Scientist: The target is dynein light chain roadblock from Euthyneura: MSQQQVEEIMKRINSHKGVKALIIINKDGLLLKTNMEMNATTEQLIKNIHELSLAARRLIRDVDPHDDLMFLRTLSDKDEILISPDVNFTVIVIQEHSGDVSKVASDASWTS

The starting binder is a nanobody, numbered sequentially along its chain: EVQLVESGGGLVQAGGSLRLSCVASGITLSGTSNAWYRQPPGNERDWVATIKDDKIDYADSVKGRFTVSRDNAKNTLYLQMNSLEPEDTATYYCWDQKEAIWGQGTLVTVSS

The two are predicted to dock like this:
Amino acid sequence: MSQQQVEEIMKRINSHKGVKALIIINKDGLLLKTNMEMNATTEQLIKNIHELSLAARRLIRDVDPHDDLMFLRTLSDKDEILISPDVNFTVIVIQEHSGDVSKVASDASWTS
Amino acid sequence: EVQLVESGGGLVQAGGSLRLSCVASGITLSGTSNAWYRQPPGNERDWVATIKDDKIDYADSVKGRFTVSRDNAKNTLYLQMNSLEPEDTATYYCWDQKEAIWGQGTLVTVSS
Repeated sequence: MSQQQVEEIMKRINSHKGVKALIIINKDGLLLKTNMEMNATTEQLIKNIHELSLAARRLIRDVDPHDDLMFLRTLSDKDEILISPDVNFTVIVIQEHSGDVSKVASDASWTS
Repeated sequence: EVQLVESGGGLVQAGGSLRLSCVASGITLSGTSNAWYRQPPGNERDWVATIKDDKIDYADSVKGRFTVSRDNAKNTLYLQMNSLEPEDTATYYCWDQKEAIWGQGTLVTVSS
């Protein structure tokens, strides 16, 4: 991925409302670009997200070795983390909830 | 052309000191966040420290021994490394957040 391509992706994603953070890492978890302030907390966050994506990829391949992870979405009470792996890099977006998904999940399944 | 060039690495005995330099060209460091990373032989690249404006943050393993500074007139980022230990042996890289670029690295070897 060229540096110009990374800049274009960053501009397009950052223009969406609700985006709190954009992180691009390579296949080994090395940071390529982010709009986050880098400190001990954000470094650990990126490492944890990378480990999560590796575990999800392993799960998919354990089910079918010819399959691969295309997309992973995690939701918390406040935010969602979108993880989109590609051949040479992974794009990670942290954003506010779309609203509808959080409300549906809260109402339907997890209020026991 | 935007470029970061590290220098100052070398062989030093445990307990010694080195100062690394990262000279930037094609970008002005005073308007961006910069970091030092290191990659021990056979291991992944680990975060060492970040400087943004007047805020500096360090990894726990180097606090009190390493100091980051920046000379805006020389467009140069520094890493002063004191009380070096064999575990500090690594290739040291500087990183710029705005341009999302890495330097080529400078090797530091700490002998016992």

Colleague: Every structure and binding outcome here comes from computation rather than measurement.

Scientist: What would you expect from D57L in the binder?

Colleague: Weaker predicted binding, so the starting design stays the parent. Asp57 in CDR2 rests against the target's Asn39. Leucine removes its charge at a similar size, but the variant has no reliable pose to show why that fares worse.

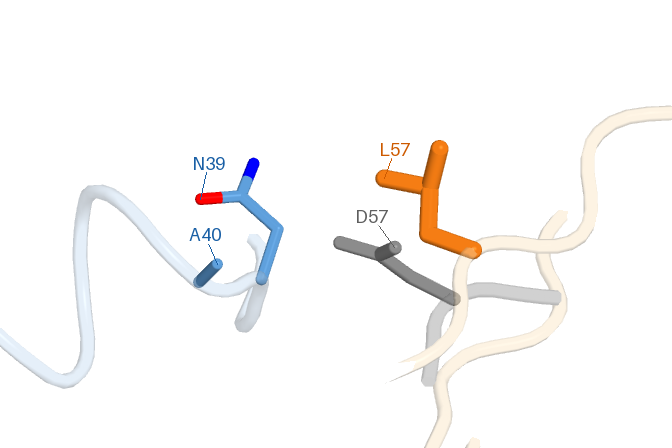
D57L near target Asn39 and Ala40, with the old side chain gray, the new one orange and target residues blue. The close-ups each come from a single predicted structure, whose polar contacts are dashed; only those that persist from model to model count as bonds in the text.

Scientist: With N34T/T50S/A100S, would the complex be more or less stable?

Colleague: More stable in the prediction, and this becomes the parent. Ser100 in CDR3 keeps alanine's contact with target Lys33 and adds a hydrogen bond to the Leu32 backbone. Ser50 in CDR2, like threonine, touches target Met38 and bonds to its backbone, while CDR1 position 34 makes no lasting contact either way. The added bond may help, but no mutation is isolated.

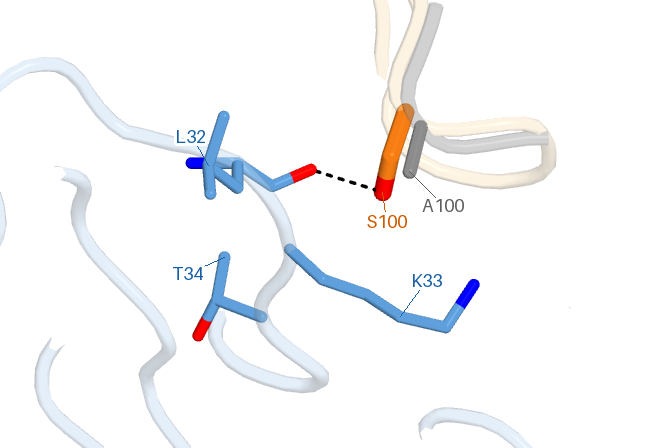
A100S beside target Leu32, Lys33 and Thr34.

Scientist: Relative to that parent, would S33A raise or lower binding?

Colleague: It is predicted to raise it, so Ala33 carries forward. Ser33 in CDR1 only grazes target Met38, and alanine has no persistent contact. Meanwhile, the binder's Asp57 loses a hydrogen bond to the target's Ala40 backbone and sits near the similarly charged Glu37. These contacts don't explain the gain.

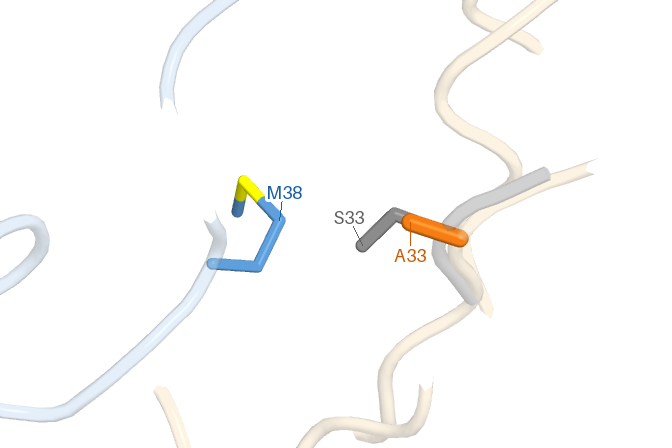
S33A near target Met38.

Scientist: What should I expect from W95M/S100Q?

Colleague: Expect much weaker binding, leaving the parent unchanged. Trp95 in CDR3 lies against target Leu31 and Met38, and the binder's Ser100 bonds to the target backbone. Losing the broad ring or lengthening the serine could spoil that fit, but there is no dependable pose to check.

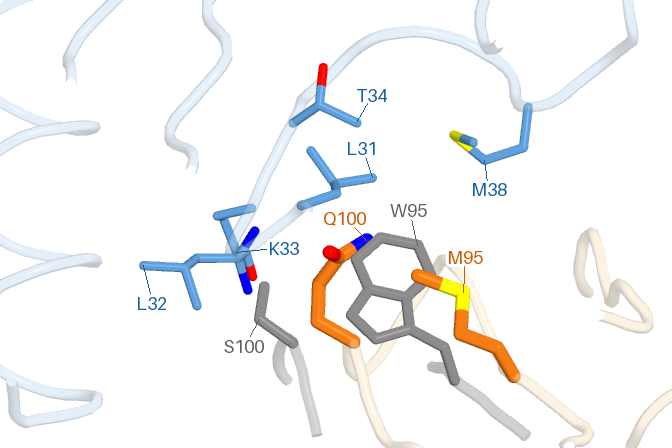
W95M/S100Q with target Leu31, Leu32, Lys33 and Met38.

Scientist: Would S50T/Y58M make the complex more or less stable?

Colleague: Less stable as modelled, so this CDR2 pair is dropped. Thr50 keeps serine's packing and backbone hydrogen bond with target Met38, and neither tyrosine nor methionine at 58 steadily touches the target. The contacts leave the decline unexplained.

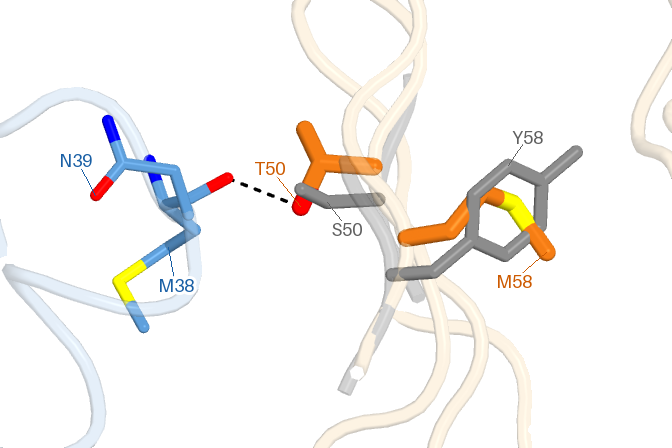
S50T/Y58M near target Met38 and Asn39.

Scientist: Would D57E/Q97L/S100L raise or lower binding?

Colleague: Lower it sharply, by prediction, and the parent stays. In CDR3, Gln97 hydrogen-bonds to the target backbone at Thr34 and Met36, as Ser100 does at Leu32. Leucine side chains cannot do that, and Glu57 retains a charge that the parent holds near target Glu37. Lost bonds are a plausible cause, though the variant cannot be placed confidently.

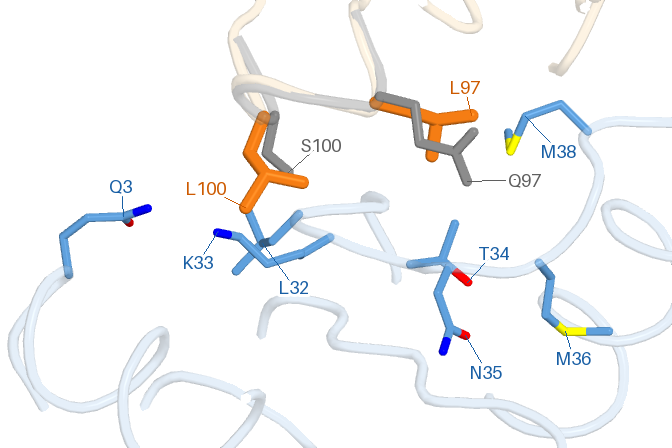
Q97L/S100L laid onto the earlier design's pose, with target Leu32, Lys33, Thr34 and Met36.

Scientist: What would you expect with Q97Y/S100F?

Colleague: Much weaker computed binding, so neither is kept. Bulky rings replace the same CDR3 side chains that bond to the target backbone. They may crowd that stretch or fail to reproduce its hydrogen bonds, but no trustworthy pose emerges.

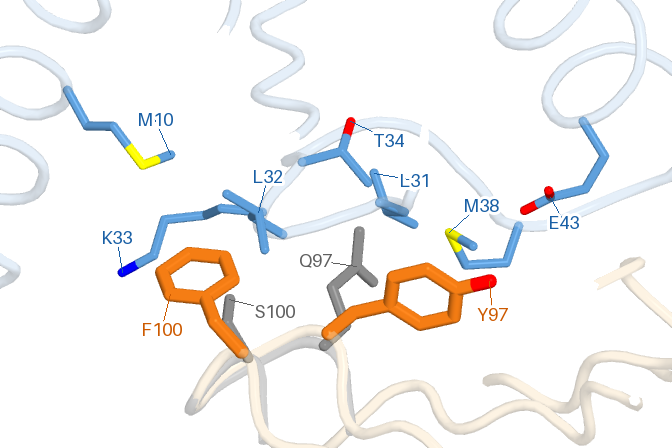
Q97Y/S100F laid onto the earlier design's pose, with target Leu32, Lys33, Thr34 and Met38.

Scientist: If S50T/D57T goes in, is the complex more or less stable?

Colleague: More stable in the model, making this the parent. Thr50 preserves the contacts with target Met38. Thr57 gives up aspartate's packing on target Asn39 and just brushes Met38, but it removes a negative charge beside Glu37, which may help. Framework Trp47 also gains contact with Met38.

There are apparent costs. The binder's Tyr37 and Ser100 lose their hydrogen bonds to target Glu43 and Leu32, and its Lys55 loses a salt bridge to Glu37. Its Glu44 and Asp46 also approach like charges on the target, so the contacts only partly explain the gain.

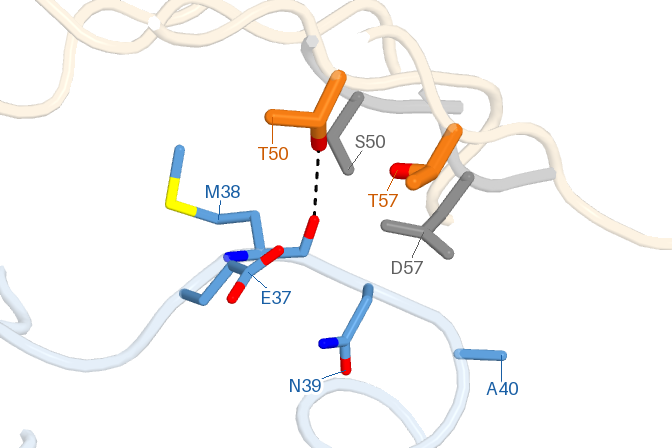
S50T/D57T beside target Glu37, Met38, Asn39 and Ala40.

Scientist: Does T50I/T57A/E99L raise or lower binding against this parent?

Colleague: It lowers predicted binding greatly and is discarded. Thr57 and CDR3's Glu99 only skim target Met38 and Gln3, respectively, whereas Thr50 bonds to the Met38 backbone. Isoleucine lacks the hydroxyl for that bond, which could matter, although the combined mutations and uncertain pose prevent assigning blame.

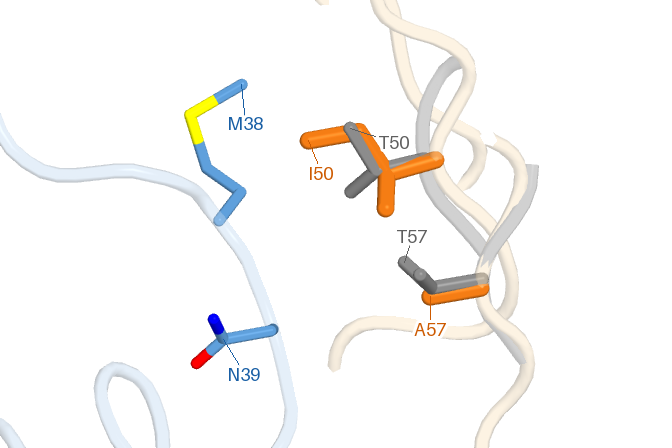
T50I/T57A laid onto the earlier design's pose, near target Met38 and Asn39.

Scientist: What would you expect from W95D alone?

Colleague: Expect far weaker binding, so Trp95 stays. Its ring contacts the target's hydrophobic Leu31 and Met38, while the aspartate variant finds no convincing pose. A short, charged side chain probably sacrifices that packing and is costly to bury there.

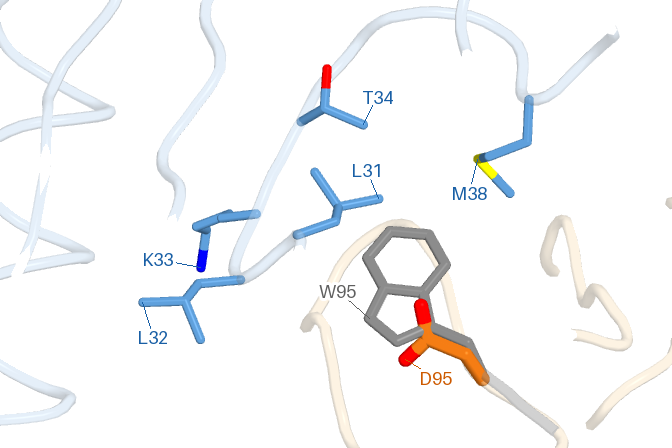
W95D laid onto the earlier design's pose, with target Leu31, Leu32 and Met38.

Scientist: Would A35S leave the complex more or less stable?

Colleague: Far less stable, according to the prediction, and the parent holds. Ala35 in CDR1 lightly touches target Met38, as does serine, so the contacts offer no explanation. One possibility is that the added hydroxyl lacks a partner in nonpolar surroundings.

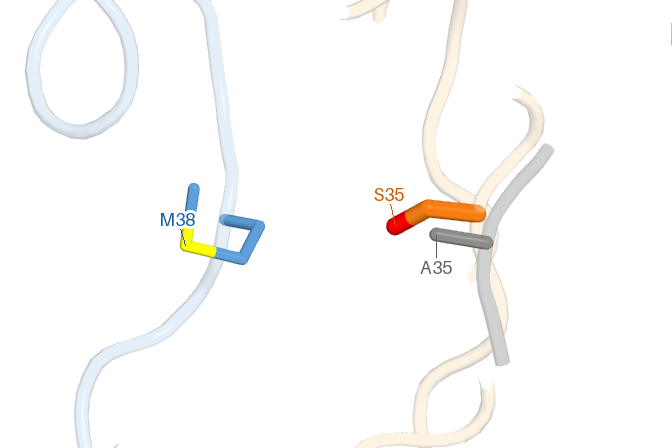
A35S next to target Met38.

Scientist: Would T57I/W95F raise or lower binding?

Colleague: Raise it, in the prediction, and both mutations join the parent. Where Thr57 merely brushes target Met38, Ile57 settles against Glu37 and Asn39. Phe95 keeps tryptophan's contacts with target Leu31 and Met38. A smaller aromatic ring seems sufficient, and isoleucine may add packing without charge repulsion, but their contributions aren't separated.

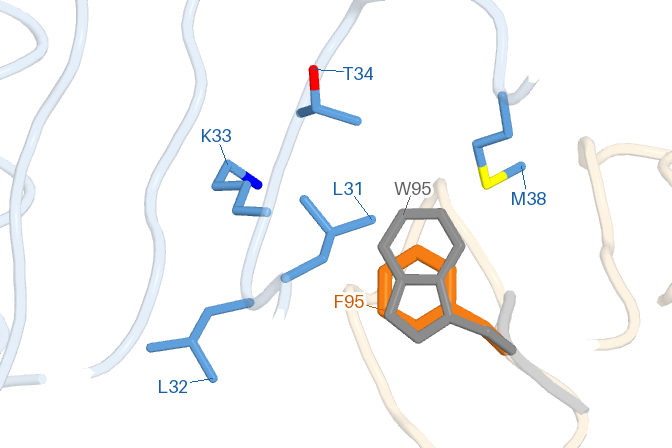
W95F with target Leu31, Leu32, Lys33, Thr34 and Met38.

Scientist: What do you expect if A35L/F95S is applied?

Colleague: Much weaker predicted binding, so the parent stands. Its Ala35 now nestles against target Met38, which Phe95 contacts along with Leu31. Enlarging the alanine while swapping the ring for a small polar group may disrupt this hydrophobic cluster, though the variant's placement is unresolved.

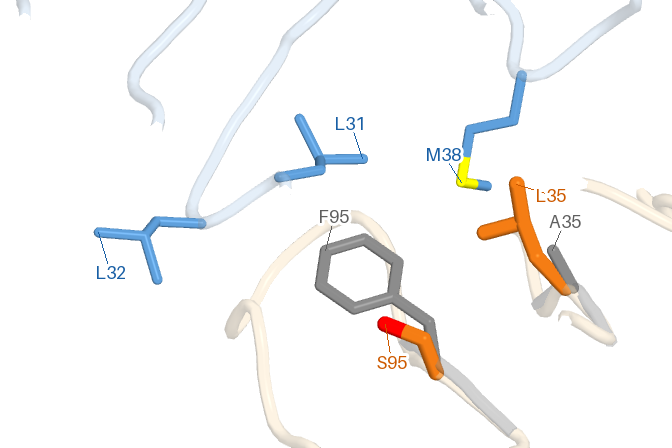
A35L/F95S laid onto the earlier design's pose, with target Leu31, Leu32 and Met38.

Scientist: Is the complex more or less stable with F95G/S100D?

Colleague: Much less stable as computed, and neither carries forward. Glycine removes the side chain that covers target Leu31 and Met38. Ser100 lies against target Lys33, so aspartate might seem a good charge partner, but no reliable pose supports such a salt bridge. Lost aromatic packing would fit the other results at 95.

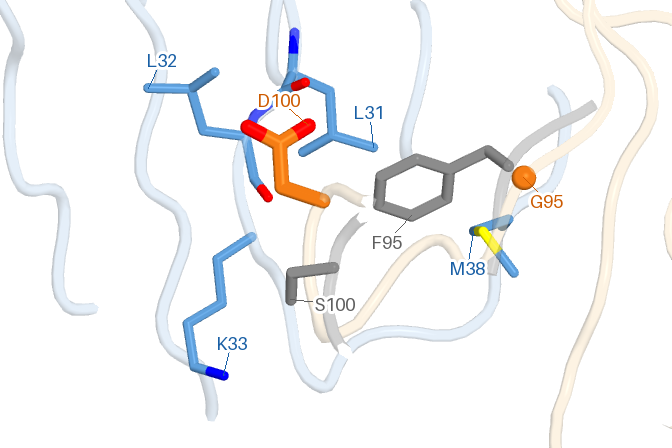
F95G/S100D laid onto the earlier design's pose, with target Leu31, Leu32, Lys33 and Met38.

Scientist: Relative to the parent, would T50R/I57T raise or lower binding?

Colleague: It is predicted to lower it steeply, so the parent remains. Arg50 forms a salt bridge with target Glu37 and contacts Met38, but loses threonine's hydrogen bond to that backbone. Thr57 loses isoleucine's contacts with target Glu37 and Asn39, and the binder shifts. The new charge pair apparently cannot make up for the disturbed fit.

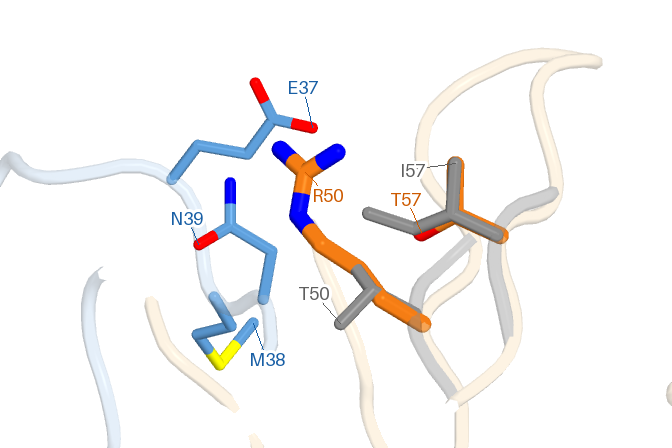
T50R/I57T beside target Glu37, Met38 and Asn39.

Scientist: What would you expect of I57N/F95M/S100Y?

Colleague: Expect far weaker binding, with no change of parent. The mutations put a polar group where isoleucine meets target Glu37 and Asn39, remove the ring against Leu31 and Met38, and add bulk beside Lys33. Any could contribute, and the pose is too uncertain to say which.

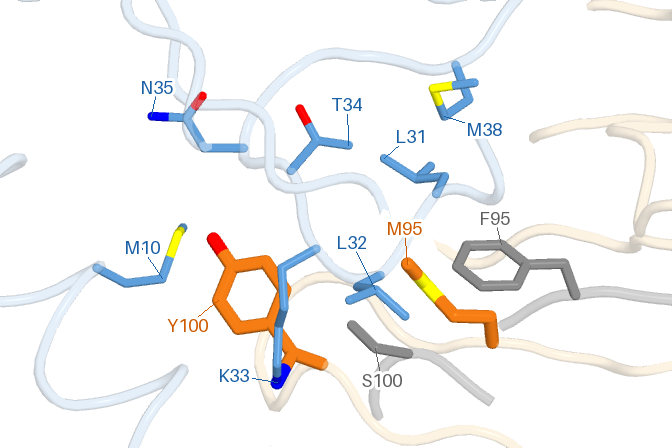
F95M/S100Y with target Leu31, Leu32, Lys33 and Met38.

Scientist: With A35L by itself, would the complex be more or less stable?

Colleague: Less stable in the model, so alanine stays. Leucine still contacts target Met38, but the binder's Trp47 loses its hydrogen bond to that residue's backbone, and Thr50 loses its packing there. Framework Tyr37 gains packing and a hydrogen bond with target Glu43, apparently too little to compensate. The larger side chain may displace its neighbors.

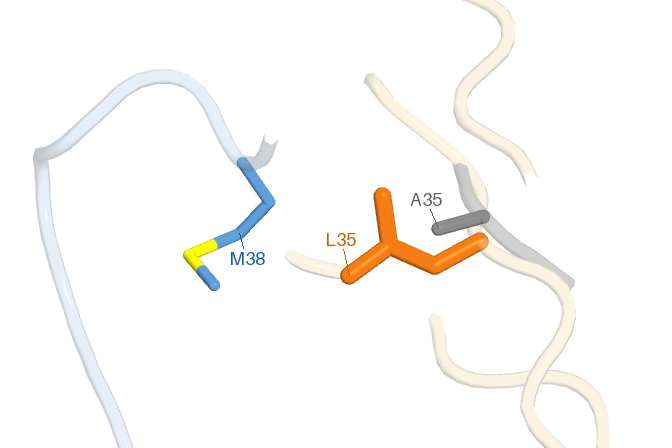
A35L next to target Met38.

Scientist: Would A35M raise or lower binding?

Colleague: Lower it greatly, by prediction, and the parent is kept. Like alanine, methionine touches target Met38, but the binder's Trp47 loses its bond to that backbone, and both Thr50 and Phe95 lose their packing against Met38. Extra length here seems to disrupt the surrounding contacts.

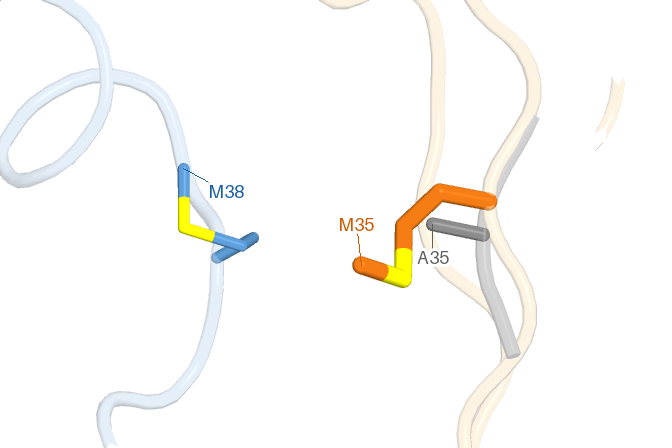
A35M next to target Met38.

Scientist: Which design comes out best overall?

Colleague: The one carrying S33A/N34T/D57I/W95F/A100S, with position 50 back at threonine. Its predicted binding is far better than the starting design's, and its interface is modelled with confidence.

Its sequence is: EVQLVESGGGLVQAGGSLRLSCVASGITLSGTATAWYRQPPGNERDWVATIKDDKIIYADSVKGRFTVSRDNAKNTLYLQMNSLEPEDTATYYCFDQKESIWGQGTLVTVSS

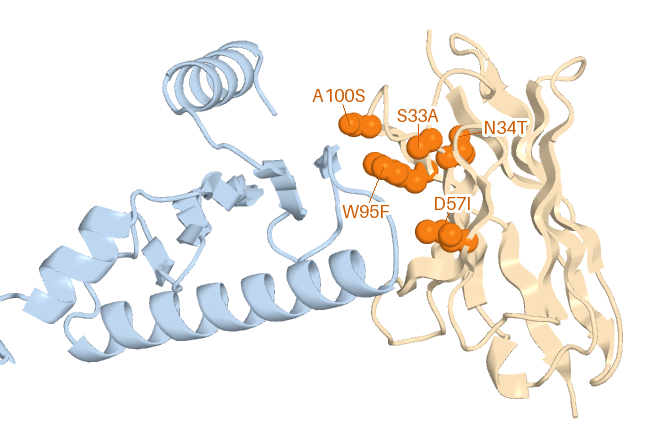
The whole final complex, with the target pale blue, the binder pale orange and side chains that differ from the start as orange spheres.

Scientist: So what does this target want from a binder?

Colleague: The predictions favor a close fit around the target's Met38, plus hydrogen bonds to its backbone. On the binder, that means a small, nonpolar alanine at 35 and an aromatic ring at 95, which also covers target Leu31. They favor threonine or serine at 50 to bond to the Met38 backbone, and glutamine at 97 to reach the backbone of target Thr34 and Met36. An uncharged, beta-branched residue appears to suit position 57 near target Glu37 and Asn39, and a small one suits 100 against target Lys33. The preferences at 50, 57, 97 and 100 rest largely on combined mutations, so they are less certain.

The unchanged framework carries the rest of the modelled interface. Its Trp47 lies across target Met38, Asn39, Ala40 and Glu43, its Arg45 and Trp102 meet target Leu30, and its Glu44 and Asp46 pair with target Lys47.

The predictions argue against adding bulk or polarity at 35, losing the ring at 95, using leucine at 57, or putting large replacements at 50, 97 and 100. They favor preserving the fit around target Met38 over gaining a salt bridge or hydrogen bond at its expense.